Mutating a nanobody against a 3-keto-5-aminohexanoate cleavage protein

Target, a 3-keto-5-aminohexanoate cleavage protein from Actinomycetes: MLLTVCVNGARNPEDHPALVADPAIVAADAARAIAAGAGEVHVHAKRPGGRDSLRAEDVARWLGAFRAALPGVRIGLTTGAWAAGSPEERLAQVRSWEALPDLVSVNWHEEGADELAELLLERGVEVEAGLWSPAAARAWARSPLAPGCHRALVELPDLPAGEIRPAAEAVLVELAAAPRRPPVLLHGEERSTWTATLLALEMGLGTRIGLEDTLTLPDGTRAASNAELVERCLDFLGIDPSAMPS

Starting binder, a 123-residue nanobody (VHH): EVQLVESGGGLVQPGGSLRLSCAASGFTFSKYNMYWVRQAPGKGLEWVSEIFAFIPFNKYADSVEGRFTISRDNAKNTLYLQMNSLRPEDTAVYYCAKGEPGVWYPNIESLSRGQGTLVTVSS

This is the structural model for those sequences.
Amino acid sequence: MLLTVCVNGARNPEDHPALVADPAIVAADAARAIAAGAGEVHVHAKRPGGRDSLRAEDVARWLGAFRAALPGVRIGLTTGAWAAGSPEERLAQVRSWEALPDLVSVNWHEEGADELAELLLERGVEVEAGLWSPAAARAWARSPLAPGCHRALVELPDLPAGEIRPAAEAVLVELAAAPRRPPVLLHGEERSTWTATLLALEMGLGTRIGLEDTLTLPDGTRAASNAELVERCLDFLGIDPSAMPS
Amino acid sequence: EVQLVESGGGLVQPGGSLRLSCAASGFTFSKYNMYWVRQAPGKGLEWVSEIFAFIPFNKYADSVEGRFTISRDNAKNTLYLQMNSLRPEDTAVYYCAKGEPGVWYPNIESLSRGQGTLVTVSS
Repeated sequence: MLLTVCVNGARNPEDHPALVADPAIVAADAARAIAAGAGEVHVHAKRPGGRDSLRAEDVARWLGAFRAALPGVRIGLTTGAWAAGSPEERLAQVRSWEALPDLVSVNWHEEGADELAELLLERGVEVEAGLWSPAAARAWARSPLAPGCHRALVELPDLPAGEIRPAAEAVLVELAAAPRRPPVLLHGEERSTWTATLLALEMGLGTRIGLEDTLTLPDGTRAASNAELVERCLDFLGIDPSAMPS
Repeated sequence: EVQLVESGGGLVQPGGSLRLSCAASGFTFSKYNMYWVRQAPGKGLEWVSEIFAFIPFNKYADSVEGRFTISRDNAKNTLYLQMNSLRPEDTAVYYCAKGEPGVWYPNIESLSRGQGTLVTVSS
């Protein structure tokens, strides 16, 4: 089972002590989460003031810190539309990158997703398709770029317990109907988080855990770190950490 | 040891029906996507149908859509293929095949499969 740790996300820095704008501190936290059993890292690069950034200098600073702390680990970045003023500005910022991640998530419901993904693929960056709805999954499956994408990420918003499985199934049915199927990760935010990890295990998919998605453990208590979330995820799923790919 | 035993094949006239069964053992049947594949005389393996373990979705090759129905009984570890409106071009050895964990679109030639059951559709 592939497990990605999503170390920060777009959360406010006040939400948790680990959500700081210092890339060396976040990279050290990510290294502990990898040592706990995660196989890859997903991170949001930040401006010095703590806001999400796609600026080349901020991306380079964050990748440099992560490469130094995590040699040989695949580093994934976001390209979420909220980090830029327009699809055109987002594309221009990503075009300006000289330091490149291994993987970039692209939300397929966002305007300009195909153009952004094409740019990244041309530069040798792997693309993870972010699929938040059945419509996004259909749009991605019909895109001529889908065969070149590294994997699909099925993303569940914060949902009441009875809605989580139906929401996952609705997206997965669209992927199953498509002529090609990449590897799939399934994860959820907030109330969807822990149930999504169980569904991923049941369905033979990869999953994701981290402070981006939840601040709480399965028992409802506050998570101390990304490493604790990874440890408790493996325990929650009944997986021996020594059986995880390294 | 994974074992898949197909049955229910035979000779049938065009327009007729057959129901194939596959008895599975040696793995937790309910956790795996299952497949029917077929091999016509002198041809390669052709994917026919897929049933998912954990989502409510069955998939069919265009050539059989609307005529064939895949189903499973997890309590009996048995996979089924109901074949209606059979045509001469459906003549083949039919194999039951087991999916792989975490792989949605496996190479069908590498899947574990049984010995097959012969279906002959002839006027």

The site on the target spans a helical stretch from R165 to A177, the following loop, which carries R181, and a helix end and loop from L201 to L205. The nanobody meets it with its CDR2 and CDR3 loops. Residues are numbered sequentially along each chain, not by an antibody scheme.

All structures and changes in binding here come from computation, not experiment. Each variant is compared with its parent, the best design up to that point.

1. Q: Binder S110, in CDR3, has no steady contact with the target. What is the predicted effect of S110D on binding? A: Negative. The variant cannot be placed on the target with confidence. The contacts do not explain why an added negative charge should hurt here, and S110 stays.

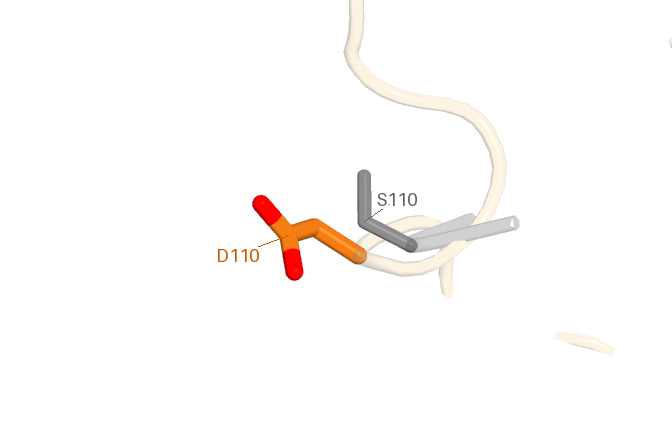
S110D, with the old side chain gray and the new one orange; target residues, blue in close-ups, are too distant to appear here. These views use one predicted model apiece and draw its polar contacts as dashes; a bond that most other predictions lack is treated as absent in the text.

2. Q: Does S110G, which removes that same side chain, strengthen predicted binding? A: No, binding stays about the same. Glycine makes no steady target contact either, which fits a position outside the interface. The parent is kept.

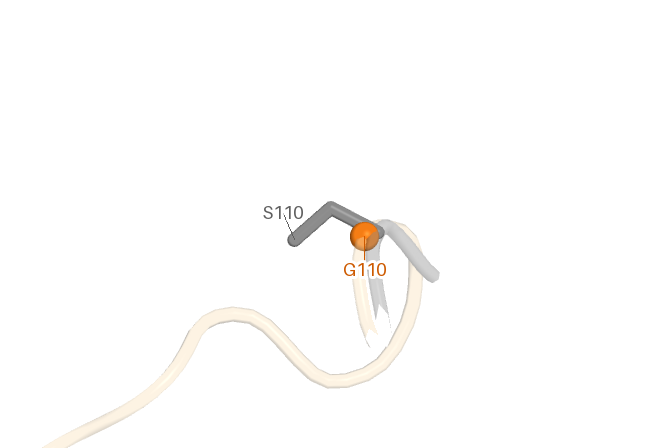
S110G, with the old binder overlaid on the new pose and no target residue near enough to draw.

3. Q: Binder W104, in CDR3, lies against target L172, R181 and L205, and its backbone hydrogen-bonds to R181. Is W104F predicted to be a gain-of-affinity mutation? A: No, it sharply reduces predicted affinity. No reliable pose emerges. Phenylalanine is still aromatic, but its single ring probably cannot cover the surface that tryptophan's larger indole spans. W104 stays.

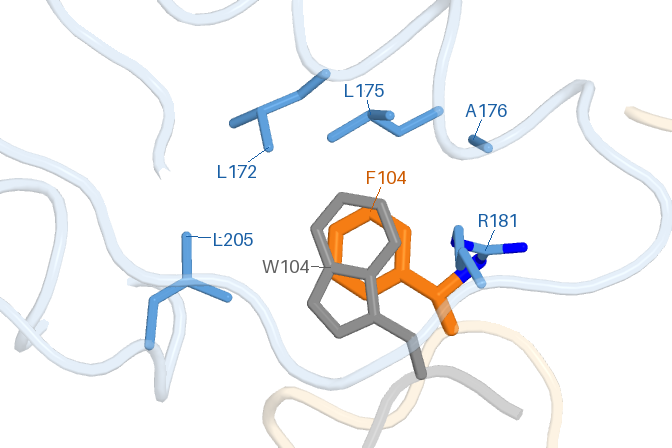
W104F beside target L172, L175, A176, R181 and L205.

4. Q: Binder F54, in CDR2, rests on target E202 and M203, and its backbone hydrogen-bonds to target R165. What is the modelled effect of F54E on binding? A: Strongly negative. The binder's placement becomes uncertain. Glutamate likely gives up the ring's nonpolar contact with M203 while bringing a negative charge close to E202. The mutation is dropped.

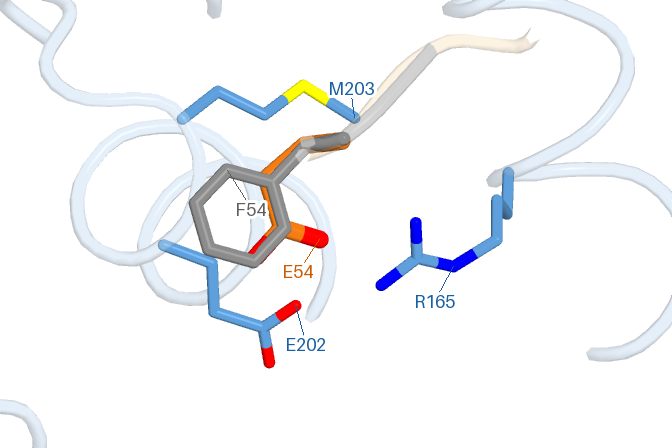
F54E beside target R165, E202 and M203.

5. Q: Binder K59, in CDR2, hydrogen-bonds to the backbone of target A176 and A178, but sits near the like charge of target R181. Does K59V strengthen computed binding? A: No, it is predicted to get much weaker. There is no dependable pose to inspect. Valine's side chain cannot donate hydrogen bonds, and their loss probably outweighs any relief from charge repulsion. K59 stays.

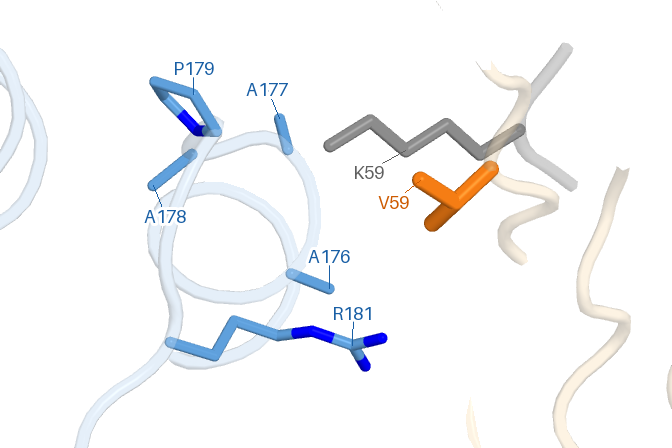
K59V beside target A176, A177, A178, P179 and R181.

6. Q: Binder P106, in CDR3, makes no lasting target contact. Is P106F expected to gain affinity? A: Yes, predicted affinity improves. The new ring only grazes target R181, which hardly explains the gain. Replacing a rigid proline may let the loop around binder W104 settle more favorably. P106F is carried forward.

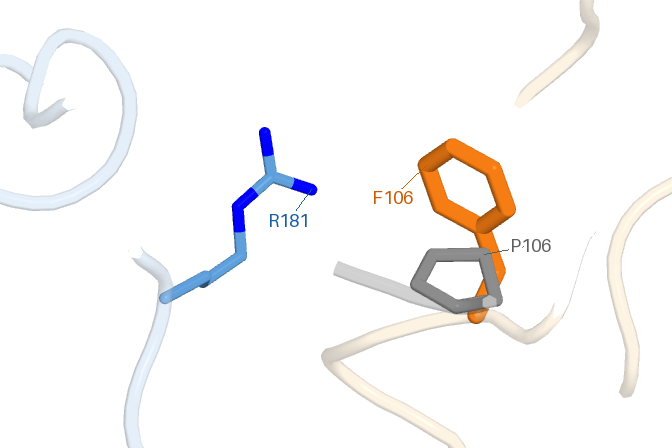
P106F beside target R181.

7. Q: Binder F57, in CDR2, covers V173, A176 and A177 on the target helix. What is the predicted effect of F57I on binding? A: Strongly negative. The variant has no convincing bound position. These small target side chains offer a shallow nonpolar surface, which a broad ring may cover better than branched isoleucine can. F57 stays.

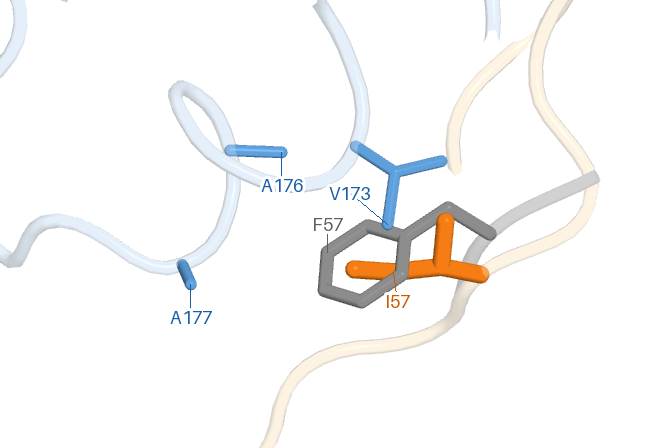
F57I beside target V173, A176 and A177.

8. Q: Binder Y105, in CDR3, leans on target R181. Does Y105F strengthen binding in the model? A: Yes, it strengthens predicted binding. F105 keeps the contact with R181 and also meets target P182 and P183. Losing the hydroxyl plausibly lets the ring sit closer to these nonpolar prolines. Y105F joins P106F in the parent.

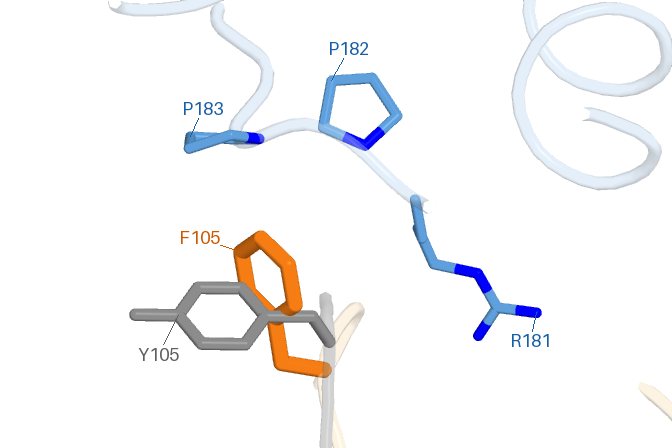
Y105F beside target R181, P182 and P183.

9. Q: Binder F54 still contacts target E202 and M203, with its backbone bonded to target R165. Is F54Y, which adds a hydroxyl, a predicted gain in affinity? A: No, computed affinity falls. Tyrosine retains the contacts with E202 and M203, but the hydrogen bond to R165 disappears. In this parent, accommodating the hydroxyl may shift the backbone. The parent is unchanged.

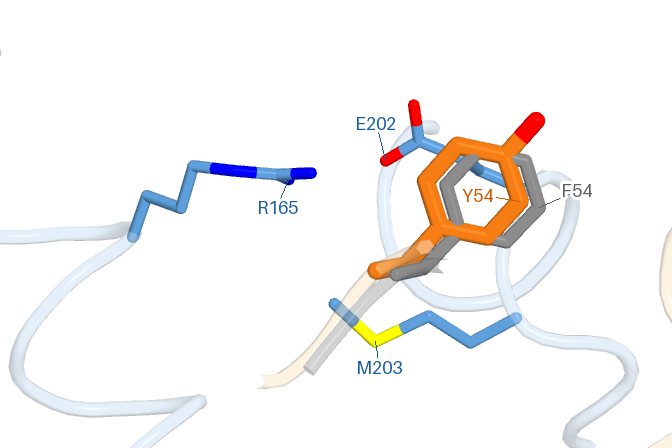
F54Y beside target R165, E202 and M203.

10. Q: In CDR3, binder G102 shares a backbone-to-backbone hydrogen bond with target G204, and binder V103 brushes target M203 and G204. Binder F54 touches target R165, E202 and M203 as before. What is the computed effect of F54Y/G102A/V103Q on binding? A: Positive. Y54 lies against E202 and M203 and this time keeps the backbone bond to R165. A102 loses the bond to G204 and lightly touches target L201 through G204, while Q103 skims M203 and G204. Since F54Y alone hurts, the CDR3 mutations may help the binder accommodate it, or may simply outweigh its cost. No single mutation can be credited, and all three are carried forward.

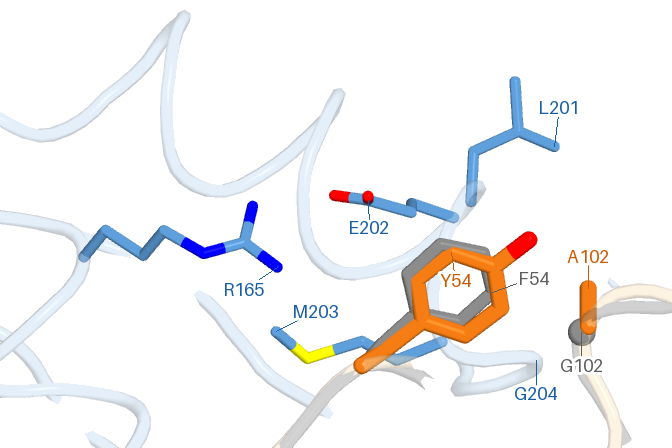
F54Y and G102A beside target R165, L201, E202, M203 and G204.

11. Q: Binder E50, in CDR2, forms a salt bridge with target R181. Does E50Q strengthen predicted binding? A: No, binding is expected to get much weaker. No trustworthy pose is found. Glutamine is nearly the same size as glutamate but is neutral, so the lost charge pairing is the likely cause. E50 stays.

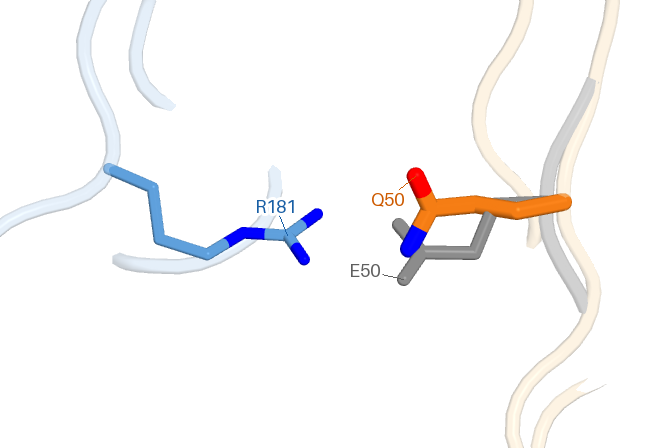
E50Q, overlaid on the parent's pose, beside target R181.

12. Q: E50W puts a large aromatic side chain in place of that same partner of target R181. Is it a gain-of-affinity mutation in the model? A: No, it greatly reduces predicted affinity. The bound arrangement is again unclear. Tryptophan can stack against arginine, but apparently that cannot replace the salt bridge here. Both replacements remove the negative charge, and neither is kept.

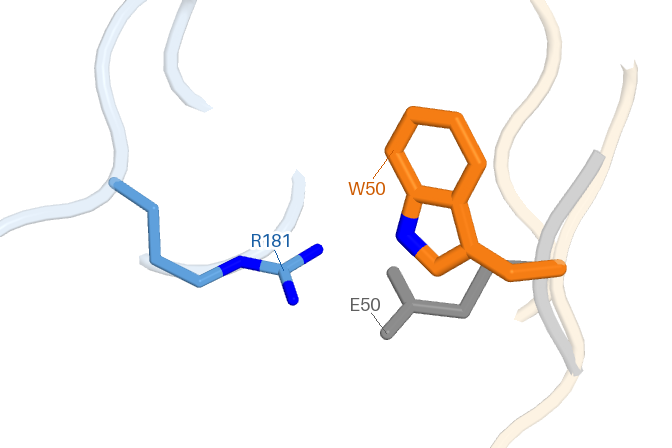
E50W, overlaid on the parent's pose, beside target R181.

13. Q: Binder I55, in CDR2, nestles among target E169, L172, V173 and M203. Binder K59 bonds to the backbone of target A176 and A178 near R181, and binder A102 skirts target L201 through G204. What is the predicted effect of I55V/K59Y/A102Q on binding? A: Strongly negative. The variant cannot be positioned reliably. Loss of lysine's hydrogen bonds would fit the K59V result, but the shorter V55 or bulkier Q102 could also contribute. None of the three is kept.

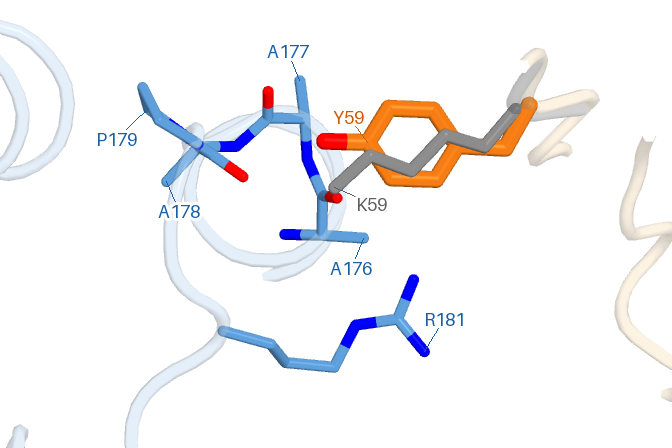
K59Y, overlaid on the parent's pose, beside target A176, A177, A178, P179 and R181.

14. Q: Binder F57 still covers target V173, A176 and A177. Does F57I strengthen modelled binding in the present parent? A: No, predicted binding gets weaker, though the drop is smaller than in variant 7. I57 touches A176 and A177 but no longer V173. Elsewhere, binder Y54 loses its backbone bond to target R165, binder P56 leaves target E169, and binder K59 is no longer close to target R181. This suggests that the ring helps seat all of CDR2. F57 stays.

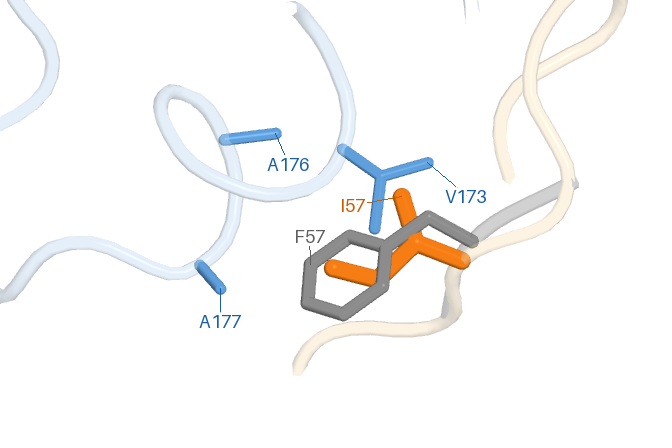
F57I in the later parent, beside target V173, A176 and A177.

The best design is variant 10, which carries F54Y/G102A/V103Q/Y105F/P106F. It is predicted to bind far better than the starting nanobody, and its interface is modelled with confidence.

Final sequence: EVQLVESGGGLVQPGGSLRLSCAASGFTFSKYNMYWVRQAPGKGLEWVSEIFAYIPFNKYADSVEGRFTISRDNAKNTLYLQMNSLRPEDTAVYYCAKGEPAQWFFNIESLSRGQGTLVTVSS

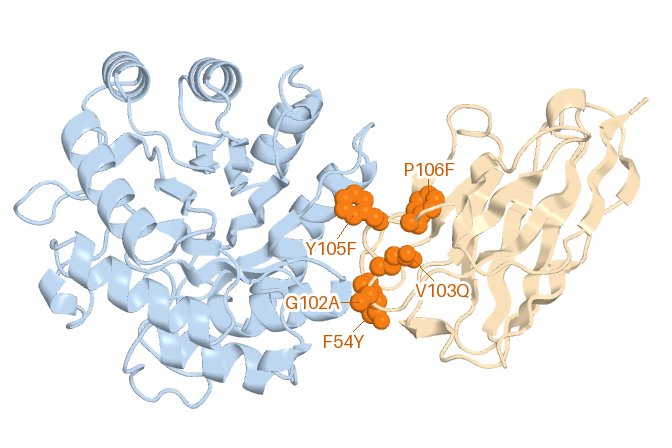
The final complex, with the target pale blue, the binder pale orange and the side chains that differ from the start as orange spheres.

The predictions favor a binder that surrounds target R181 with a negative charge at binder position 50 and aromatic rings at 52, 104 and 105. Position 104 prefers tryptophan to phenylalanine: in the final design it contacts target L172, L175, A176, R181, V184 and L205, and hydrogen-bonds to the backbone of target P182. Phenylalanine does better than tyrosine at binder position 105 and better than proline at 106.

Along the target helices, the favored binder keeps nonpolar I55 and P56, a ring at 57, and lysine at 59 to bond with the target backbone. Position 54 suits an aromatic ring, with tyrosine favored only in the company of G102A/V103Q. The predictions argue against removing the charge at 50, replacing K59, shrinking the side chains at 57 or 104, and putting an acidic residue at 54 or 110.